Side-chain swaps in a minibinder against proline iminopeptidase

The target was a proline iminopeptidase from Bacillota, modelled with this sequence: MNCIFVHGLGQNAASWQRIIDYIETGSHQIASPDLFLSLEEGKVDYHHLYQRFYDYCERLKGPVHLCGLSLGAILSLNYAIDRPEKVQSLILINAQYKMPRFLLSLQNVVFRMLPSPVFQKMGLPKKDVIQLTTSMKQLDFSRELADISCPTLILCGEKDKPNKKAAEQLSSLINGASLKIIRKAGHEANTDNPKELAEIINDFWNTSVSYPSKHESV

The starting design was a minibinder of 70 residues: MRAAVRALLAREGFLPFAEHYERHPGEGPVNDPSSLRVVRQTLAFIRKPDDDPNLDEDIDAFARTLARLQ

Co-folded model of the target and the binder:
Amino acid sequence: MNCIFVHGLGQNAASWQRIIDYIETGSHQIASPDLFLSLEEGKVDYHHLYQRFYDYCERLKGPVHLCGLSLGAILSLNYAIDRPEKVQSLILINAQYKMPRFLLSLQNVVFRMLPSPVFQKMGLPKKDVIQLTTSMKQLDFSRELADISCPTLILCGEKDKPNKKAAEQLSSLINGASLKIIRKAGHEANTDNPKELAEIINDFWNTSVSYPSKHESV
Amino acid sequence: MRAAVRALLAREGFLPFAEHYERHPGEGPVNDPSSLRVVRQTLAFIRKPDDDPNLDEDIDAFARTLARLQ
Repeated sequence: MNCIFVHGLGQNAASWQRIIDYIETGSHQIASPDLFLSLEEGKVDYHHLYQRFYDYCERLKGPVHLCGLSLGAILSLNYAIDRPEKVQSLILINAQYKMPRFLLSLQNVVFRMLPSPVFQKMGLPKKDVIQLTTSMKQLDFSRELADISCPTLILCGEKDKPNKKAAEQLSSLINGASLKIIRKAGHEANTDNPKELAEIINDFWNTSVSYPSKHESV
Repeated sequence: MRAAVRALLAREGFLPFAEHYERHPGEGPVNDPSSLRVVRQTLAFIRKPDDDPNLDEDIDAFARTLARLQ
């Protein structure tokens, strides 16, 4: 089984290492692609990034289990909508499904004023960060959420109280989705409480693999 | 830098909205808790004097908060 961990802006593939250390690997092939590694010059926008992620997933033999955080959750959601037969389960952490266009306009104004060294911590040059975030302003998956057919888990950190309502909306809009709160975790749940997050992921994947069409795991 | 960011936000019409939303959360086009946090951090950033000794740390924190929109 292909289990794919997808990081967000400001993280990288290594951000999942603490989770991977706790994951039961006997029946799973685990991967955490680095979204920003080896990007083509001048082609850092959402469409190009999604196409690379799409092609990565299509090259894998068999179905995939996706676990995305933030930007990684948006990419995973998009792929699950486009390739429902390929995605066997979906985990979305601190996910957006409709980009807040007003706030992204504010972000654009501020990012243009900030010095370039600030963006090194996000894993991309300033020009590329601004191109990526600007290209995301019109993303809205509201109408496609009902098309998701796989078992879906929505996760929100306990300390990330502002995102709780968005997580509740996602869990109600995606058919059969469930919502869990990660104790002692803020926005970067994969580094804030990796042990509990890994336990939740292990339980979900064992349940969704074992009983995909009949009854929930006991 | 803070003064330049404040001036640009004012020119683009963001400041009156942000100040109103801070006082009256839920009464604007941006009414979720994540949006309120971003608005409050924007206002906190531009309200400090330009000679505040923590500028580099404040810039990094602000950029990180904004990056979480993705």

The site centred on a largely hydrophobic, mostly helical stretch of the target from F102 to M122, which all four binder helices touched. The binder's third helix also reached target P162, while its C-terminal end lay against target S70, L71 and H187. All structures and changes in binding were computed predictions, and none was measured in the laboratory. Each candidate was made by one or two swaps in the best design so far, called the template, and was compared with it.

(1) The swap L66M altered a leucine in the binder's fourth helix that lay against target Q107, V110 and F111 and hydrogen-bonded to Q107 through its backbone. As a result of the swap, predicted affinity decreased, and the template was kept. The candidate could not be placed reliably on the target. A branched leucine may have fitted this surface better than a longer, more flexible methionine.

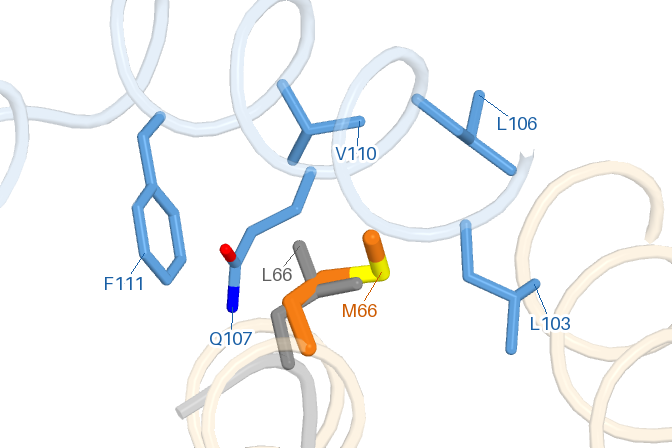
L66M is shown with the old side chain in gray, the new one in orange, and target L103, L106, Q107, V110 and F111 in blue. Each close-up shows one of several predicted models, with close polar atoms joined by dashes; the text counts only contacts that most of the models share.

(2) In the same helix, F62A removed an aromatic ring that rested on target V110. With alanine in place, predicted binding fell sharply, and the swap was dropped. No dependable model of the complex emerged. Losing the ring probably left a hydrophobic gap, either at the interface or within the binder itself.

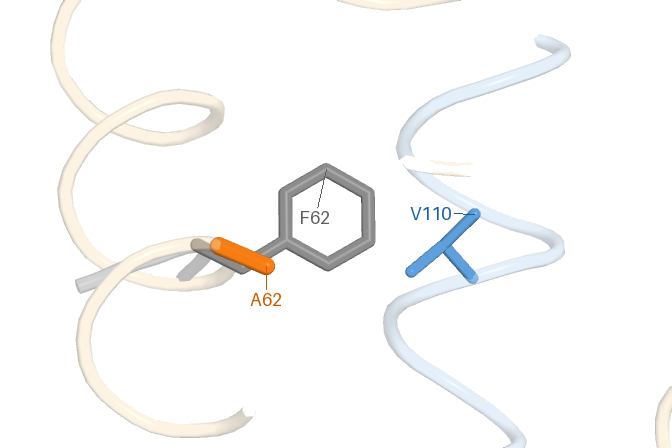
F62A is shown beside target V110.

(3) Near the binder's C-terminus, R68T replaced an arginine that touched target H187. As a variant of the template, R68T was predicted to bind about equally well, and it was not carried forward. Threonine kept the H187 contact and made a backbone hydrogen bond to target N163. Elsewhere, binder P29 met target F102 while binder A67 left target M122, so gains and losses may have cancelled.

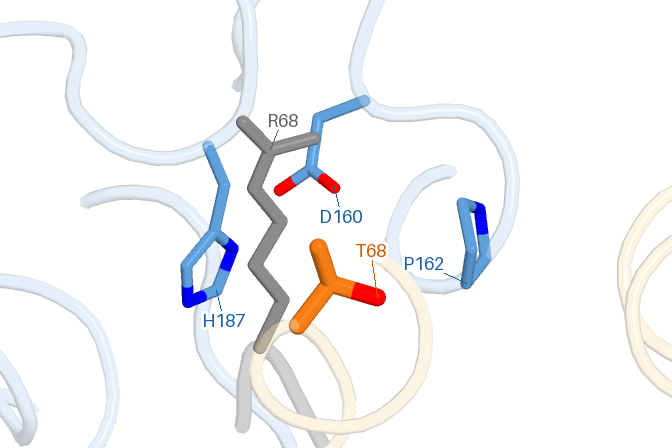
R68T is shown with target D160, P162 and H187.

(4) A4F put a large ring in the binder's first helix, where alanine had only grazed target M113. Applied to this binder, the swap was predicted to be highly detrimental to binding, and the template stood. The bound arrangement was too uncertain to read contacts from, but the added bulk may have disturbed the seating of the helix.

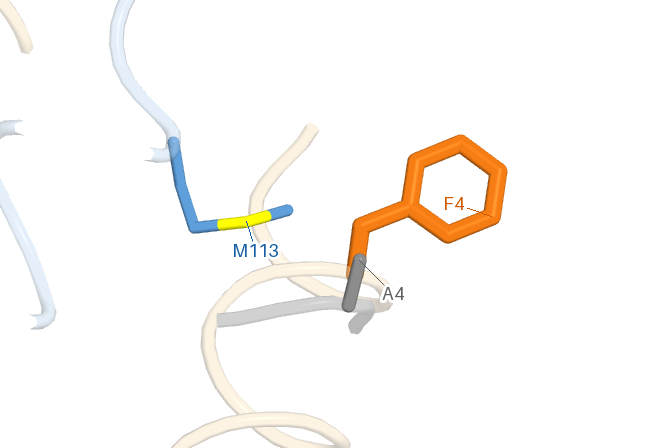
A4F is shown next to target M113.

(5) I59Q introduced a polar amide into the fourth helix, in place of an isoleucine that leaned on target P115. Predicted binding after the swap was worse than that of the template, which was retained. The candidate's position on the target was unresolved. Glutamine was presumably a poorer partner for the nonpolar proline ring.

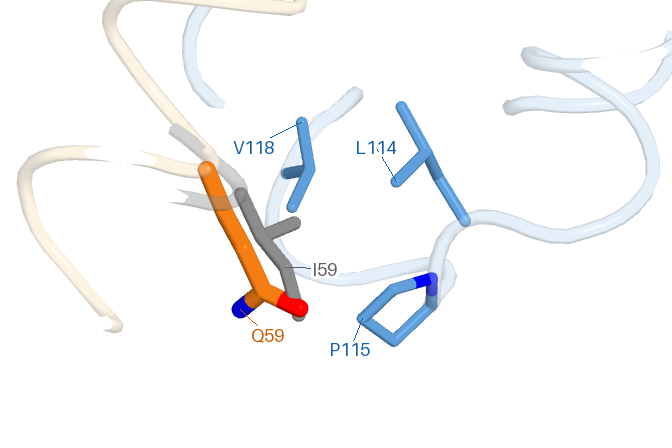
I59Q is shown with target L114, P115 and V118.

(6) L9P and R68M were made together. Binder L9, in the first helix, had contacted target L106 and V109, and binder R68 had contacted target H187. As a result of the pair, predicted affinity decreased greatly, and neither was kept. No trustworthy complex was obtained. Proline tends to break helices, which made L9P the likelier cause, although neither swap was tested alone.

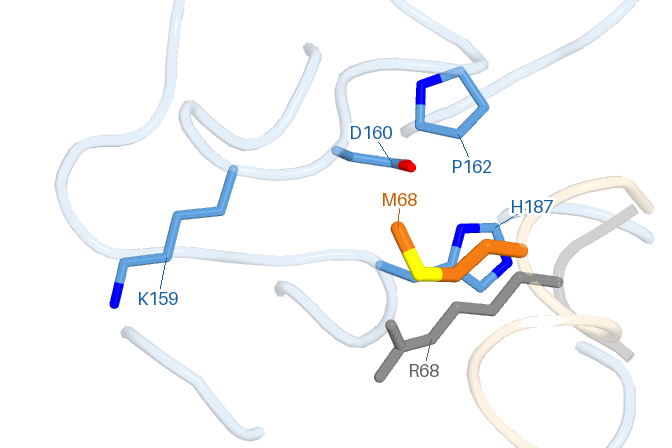
R68M, one of the paired swaps, is shown with target K159, D160, P162 and H187.

(7) R68A shortened the arginine beside target H187 to a methyl group. With it in place, predicted binding rose, and this candidate became the template. Alanine still touched H187, while binder M1 lost target P115 and binder Q70 lost target L9. These contacts did not explain the gain. Since threonine had made little difference, very small size may have mattered more than removal of the charge.

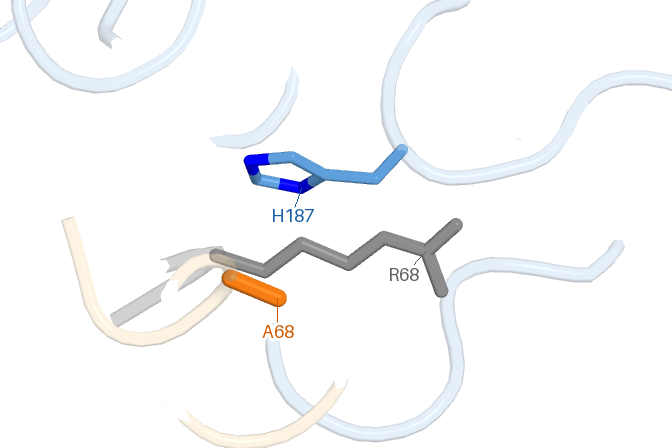
R68A is shown beside target H187.

(8) L8A trimmed a first-helix leucine that lay across target V109 and M113. This variant was a stronger predicted binder than the template and took its place. Alanine retained only the M113 contact. Binder D60 settled against target K121 and binder Q70 regained target L9, whereas binder T42 and I59 parted from target L106 and P115, respectively. The smaller side chain may have let the whole binder sit more favorably.

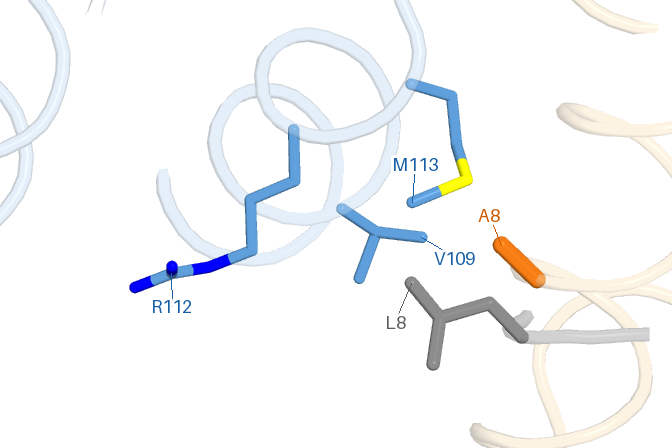
L8A is shown with target V109, R112 and M113.

(9) A8W exchanged that new alanine, in contact with target M113, for tryptophan. The swap was predicted to be severely detrimental to binding, so alanine stayed. The candidate had no well-defined placement on the target. The order of alanine, then leucine, then tryptophan suggested that this position had little room for bulk.

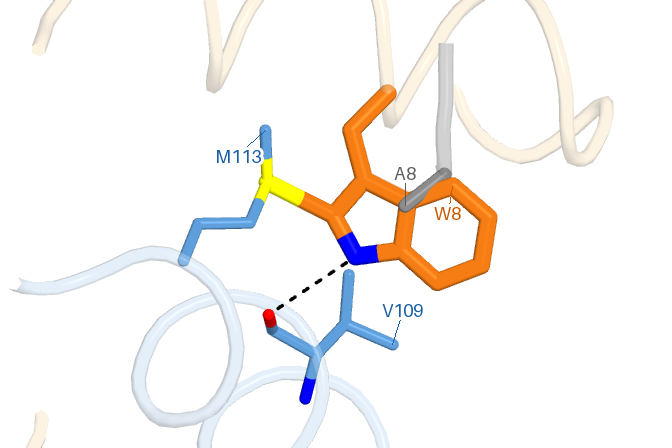
A8W is shown with target V109 and M113.

(10) A63K placed a lysine in the fourth helix, where alanine had sat just within reach of target F111, L114, V118 and M122. Computed binding after the swap was far worse than that of the template, and the candidate was set aside. Its contacts could not be established. A long, charged side chain would probably have been costly to bury among these nonpolar residues.

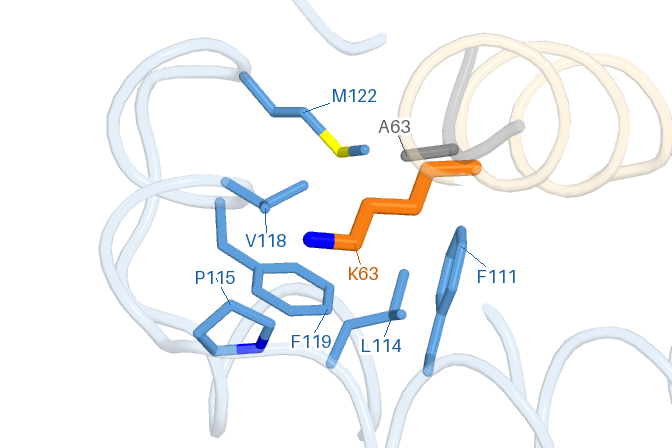
A63K, laid onto the earlier design's pose, is shown with target F111, L114, P115, V118, F119 and M122.

(11) In the binder's second helix, F17L replaced a phenylalanine that met target F102. As a result, predicted affinity increased greatly, and the candidate became the template. Leucine kept that contact, and binder Y21 and P29 now joined it around F102. Binder M1 also recovered target P115, while binder Q70 lost target L9. The smaller residue seemed to let its neighbours close around the target's ring.

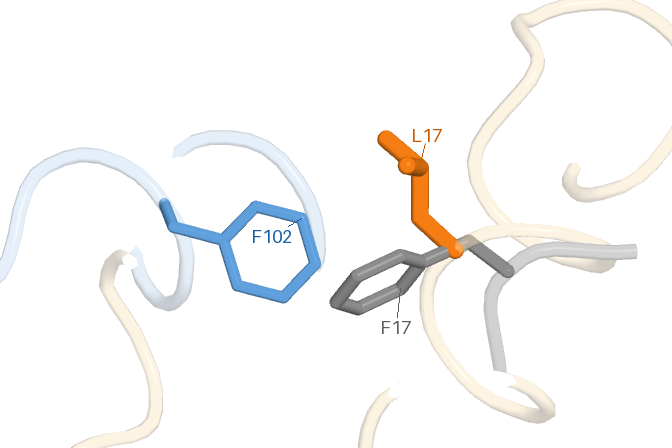
F17L is shown beside target F102.

(12) D32E added a methylene group to an acidic binder loop residue that lay against target K165. With glutamate in place, predicted binding fell steeply, and the template was unchanged. The new side chain left K165 and only brushed target P100, although binder A68 gained a backbone hydrogen bond to target H187 and binder Q70 touched target L9. Because the charge was conserved, the shorter reach of aspartate was probably what suited this loop.

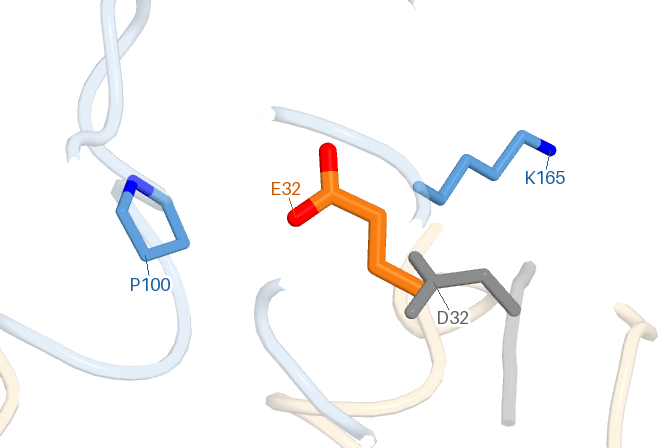
D32E is shown with target P100 and K165.

(13) A4Y was combined with Q70L. Binder A4 had skimmed target M113, while binder Q70 had touched target T133 and M136 and hydrogen-bonded to target Q107 and, through its backbone, to target S70 and L71. The double variant was a much weaker predicted binder than the template and was discarded. Tyrosine still made little contact with M113, and leucine lay against target L9, T133 and M136 with none of the hydrogen bonds. Their loss was a plausible cause, but the earlier A4F result suggested that tyrosine could also have been responsible.

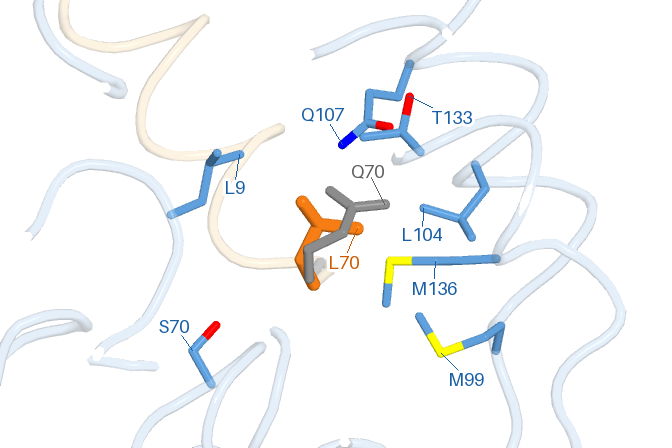
Q70L is shown with target L9, S70, M99, L104, Q107, T133 and M136.

(14) V39I enlarged a third-helix valine at the fringe of target F102 and L103. Applied to this binder, it was predicted to be roughly neutral for binding, and valine was retained. Isoleucine touched the same residues just as lightly, so the extra carbon apparently added little to the interface.

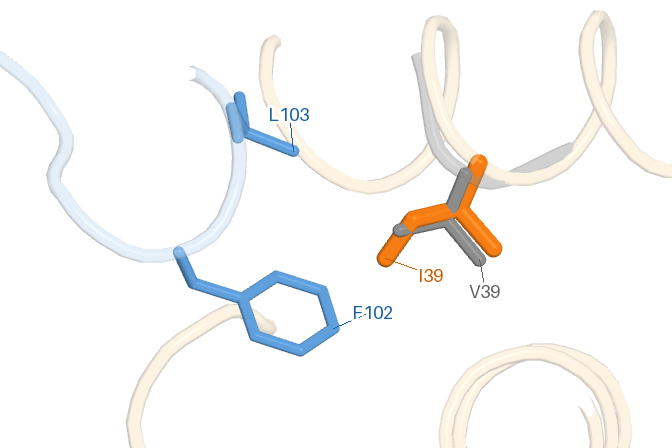
V39I is shown with target F102 and L103.

(15) A63M put a long, uncharged side chain where alanine had lightly touched target F111, L114, V118 and M122. Predicted binding after the swap was worse than that of the template, which remained. Methionine pressed against all of these residues and target F119, and binder I59 reached target V118, so additional contact did not ensure a better design. Taken with A63K, this suggested that bulk was unfavorable here and charged bulk more so.

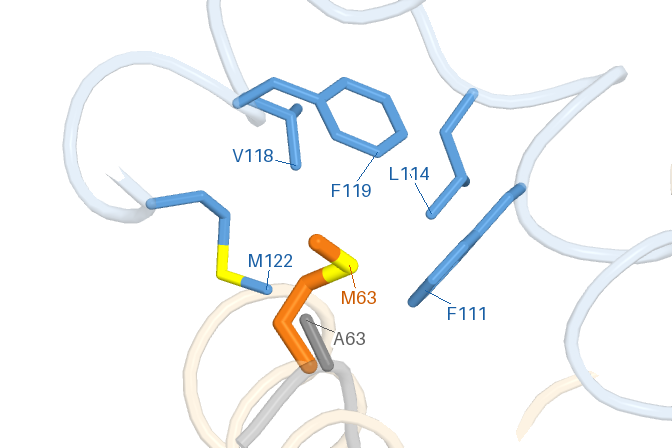
A63M is shown with target F111, L114, V118, F119 and M122.

(16) F14I and R37Y were introduced together. Binder F14, in the second helix, had contacted target F102, S105, L106 and V109, and binder R37, in the third, had touched target K161. As a result of the pair, predicted affinity increased, and both entered the template. Isoleucine kept the same partners, while tyrosine spanned target K161 and P162. Binder L9 and A68 gained target V110 and P162, respectively, and binder S34 hydrogen-bonded to the backbone of target K165. Removing a positive charge beside a lysine may have helped, as may a more compact residue at position 14, but the effects could not be separated.

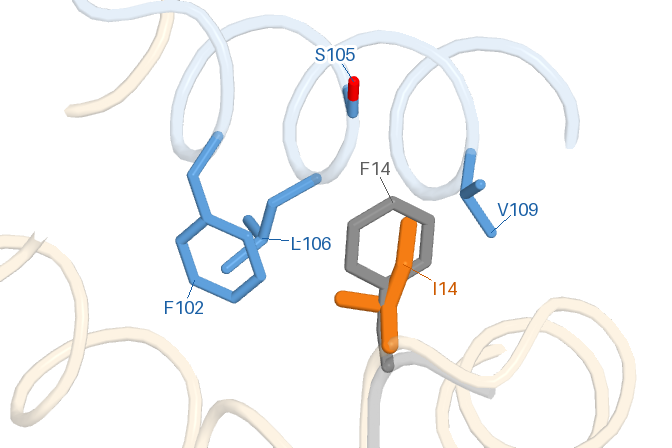
F14I, one of the paired swaps, is shown with target F102, S105, L106 and V109.

(17) L9R placed a charge in the binder's first helix, where leucine now rested on target V109 and V110. With arginine in place, predicted binding fell sharply, and the swap was rejected. Arginine found no consistent partner on the target, and binder V5 and E12 lost target V110 and V109, respectively. New contacts joined binder A18 to target L106, binder F45 to target L114 and binder Q70 to target L9. The binder had probably shifted to keep the charge off the hydrophobic surface.

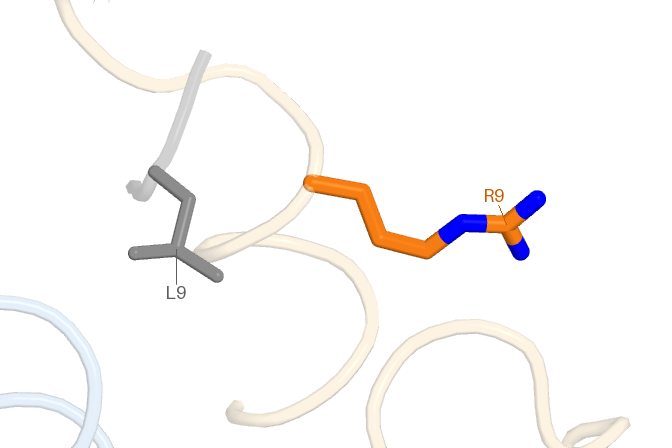
L9R is shown with the old binder laid onto the new pose.

The best design overall was candidate 16, which carried L8A, F14I, F17L, R37Y and R68A. It was predicted to bind far better than the starting design, and its interface was modelled with confidence.

Its sequence was: MRAAVRAALAREGILPLAEHYERHPGEGPVNDPSSLYVVRQTLAFIRKPDDDPNLDEDIDAFARTLAALQ

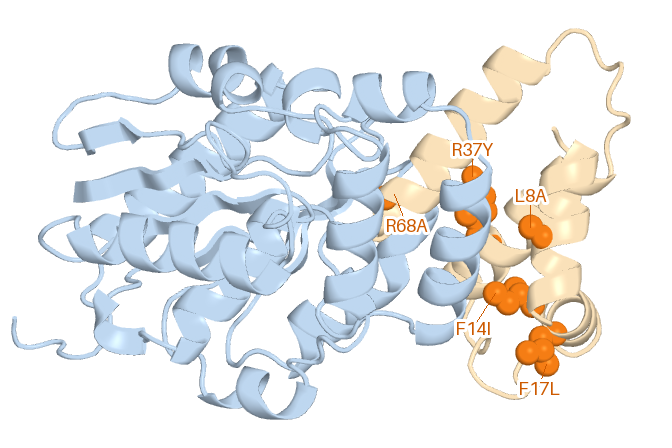
The whole final complex is shown with the target in pale blue, the binder in pale orange, and the side chains that differ from the start as orange spheres.

Taken together, the predictions favored a binder that covered the target's hydrophobic stretch with closely fitted nonpolar side chains. Target F102 was surrounded by binder I14, L17, Y21, P29 and V30, with leucine much preferred to phenylalanine at position 17. Binder L9, F62 and L66 carried the contact around target V110, and isoleucine was preferred to glutamine at position 59. Alanine was the best residue tried at binder positions 4, 8, 63 and 68.

At the polar margins, the favored design kept a short aspartate at position 32 beside target K165, a salt bridge from binder D60 to target K121, and hydrogen bonds from binder S34 and Q70. It also set binder Y37 against target K161 and P162. Of these features, only the aspartate was tested in isolation. The predictions argued against charge at binder positions 9 and 63, large rings at 4 and 8, loss of the ring at 62, methionine at 63 or 66, a longer acid at 32 and, less certainly, proline within the first helix.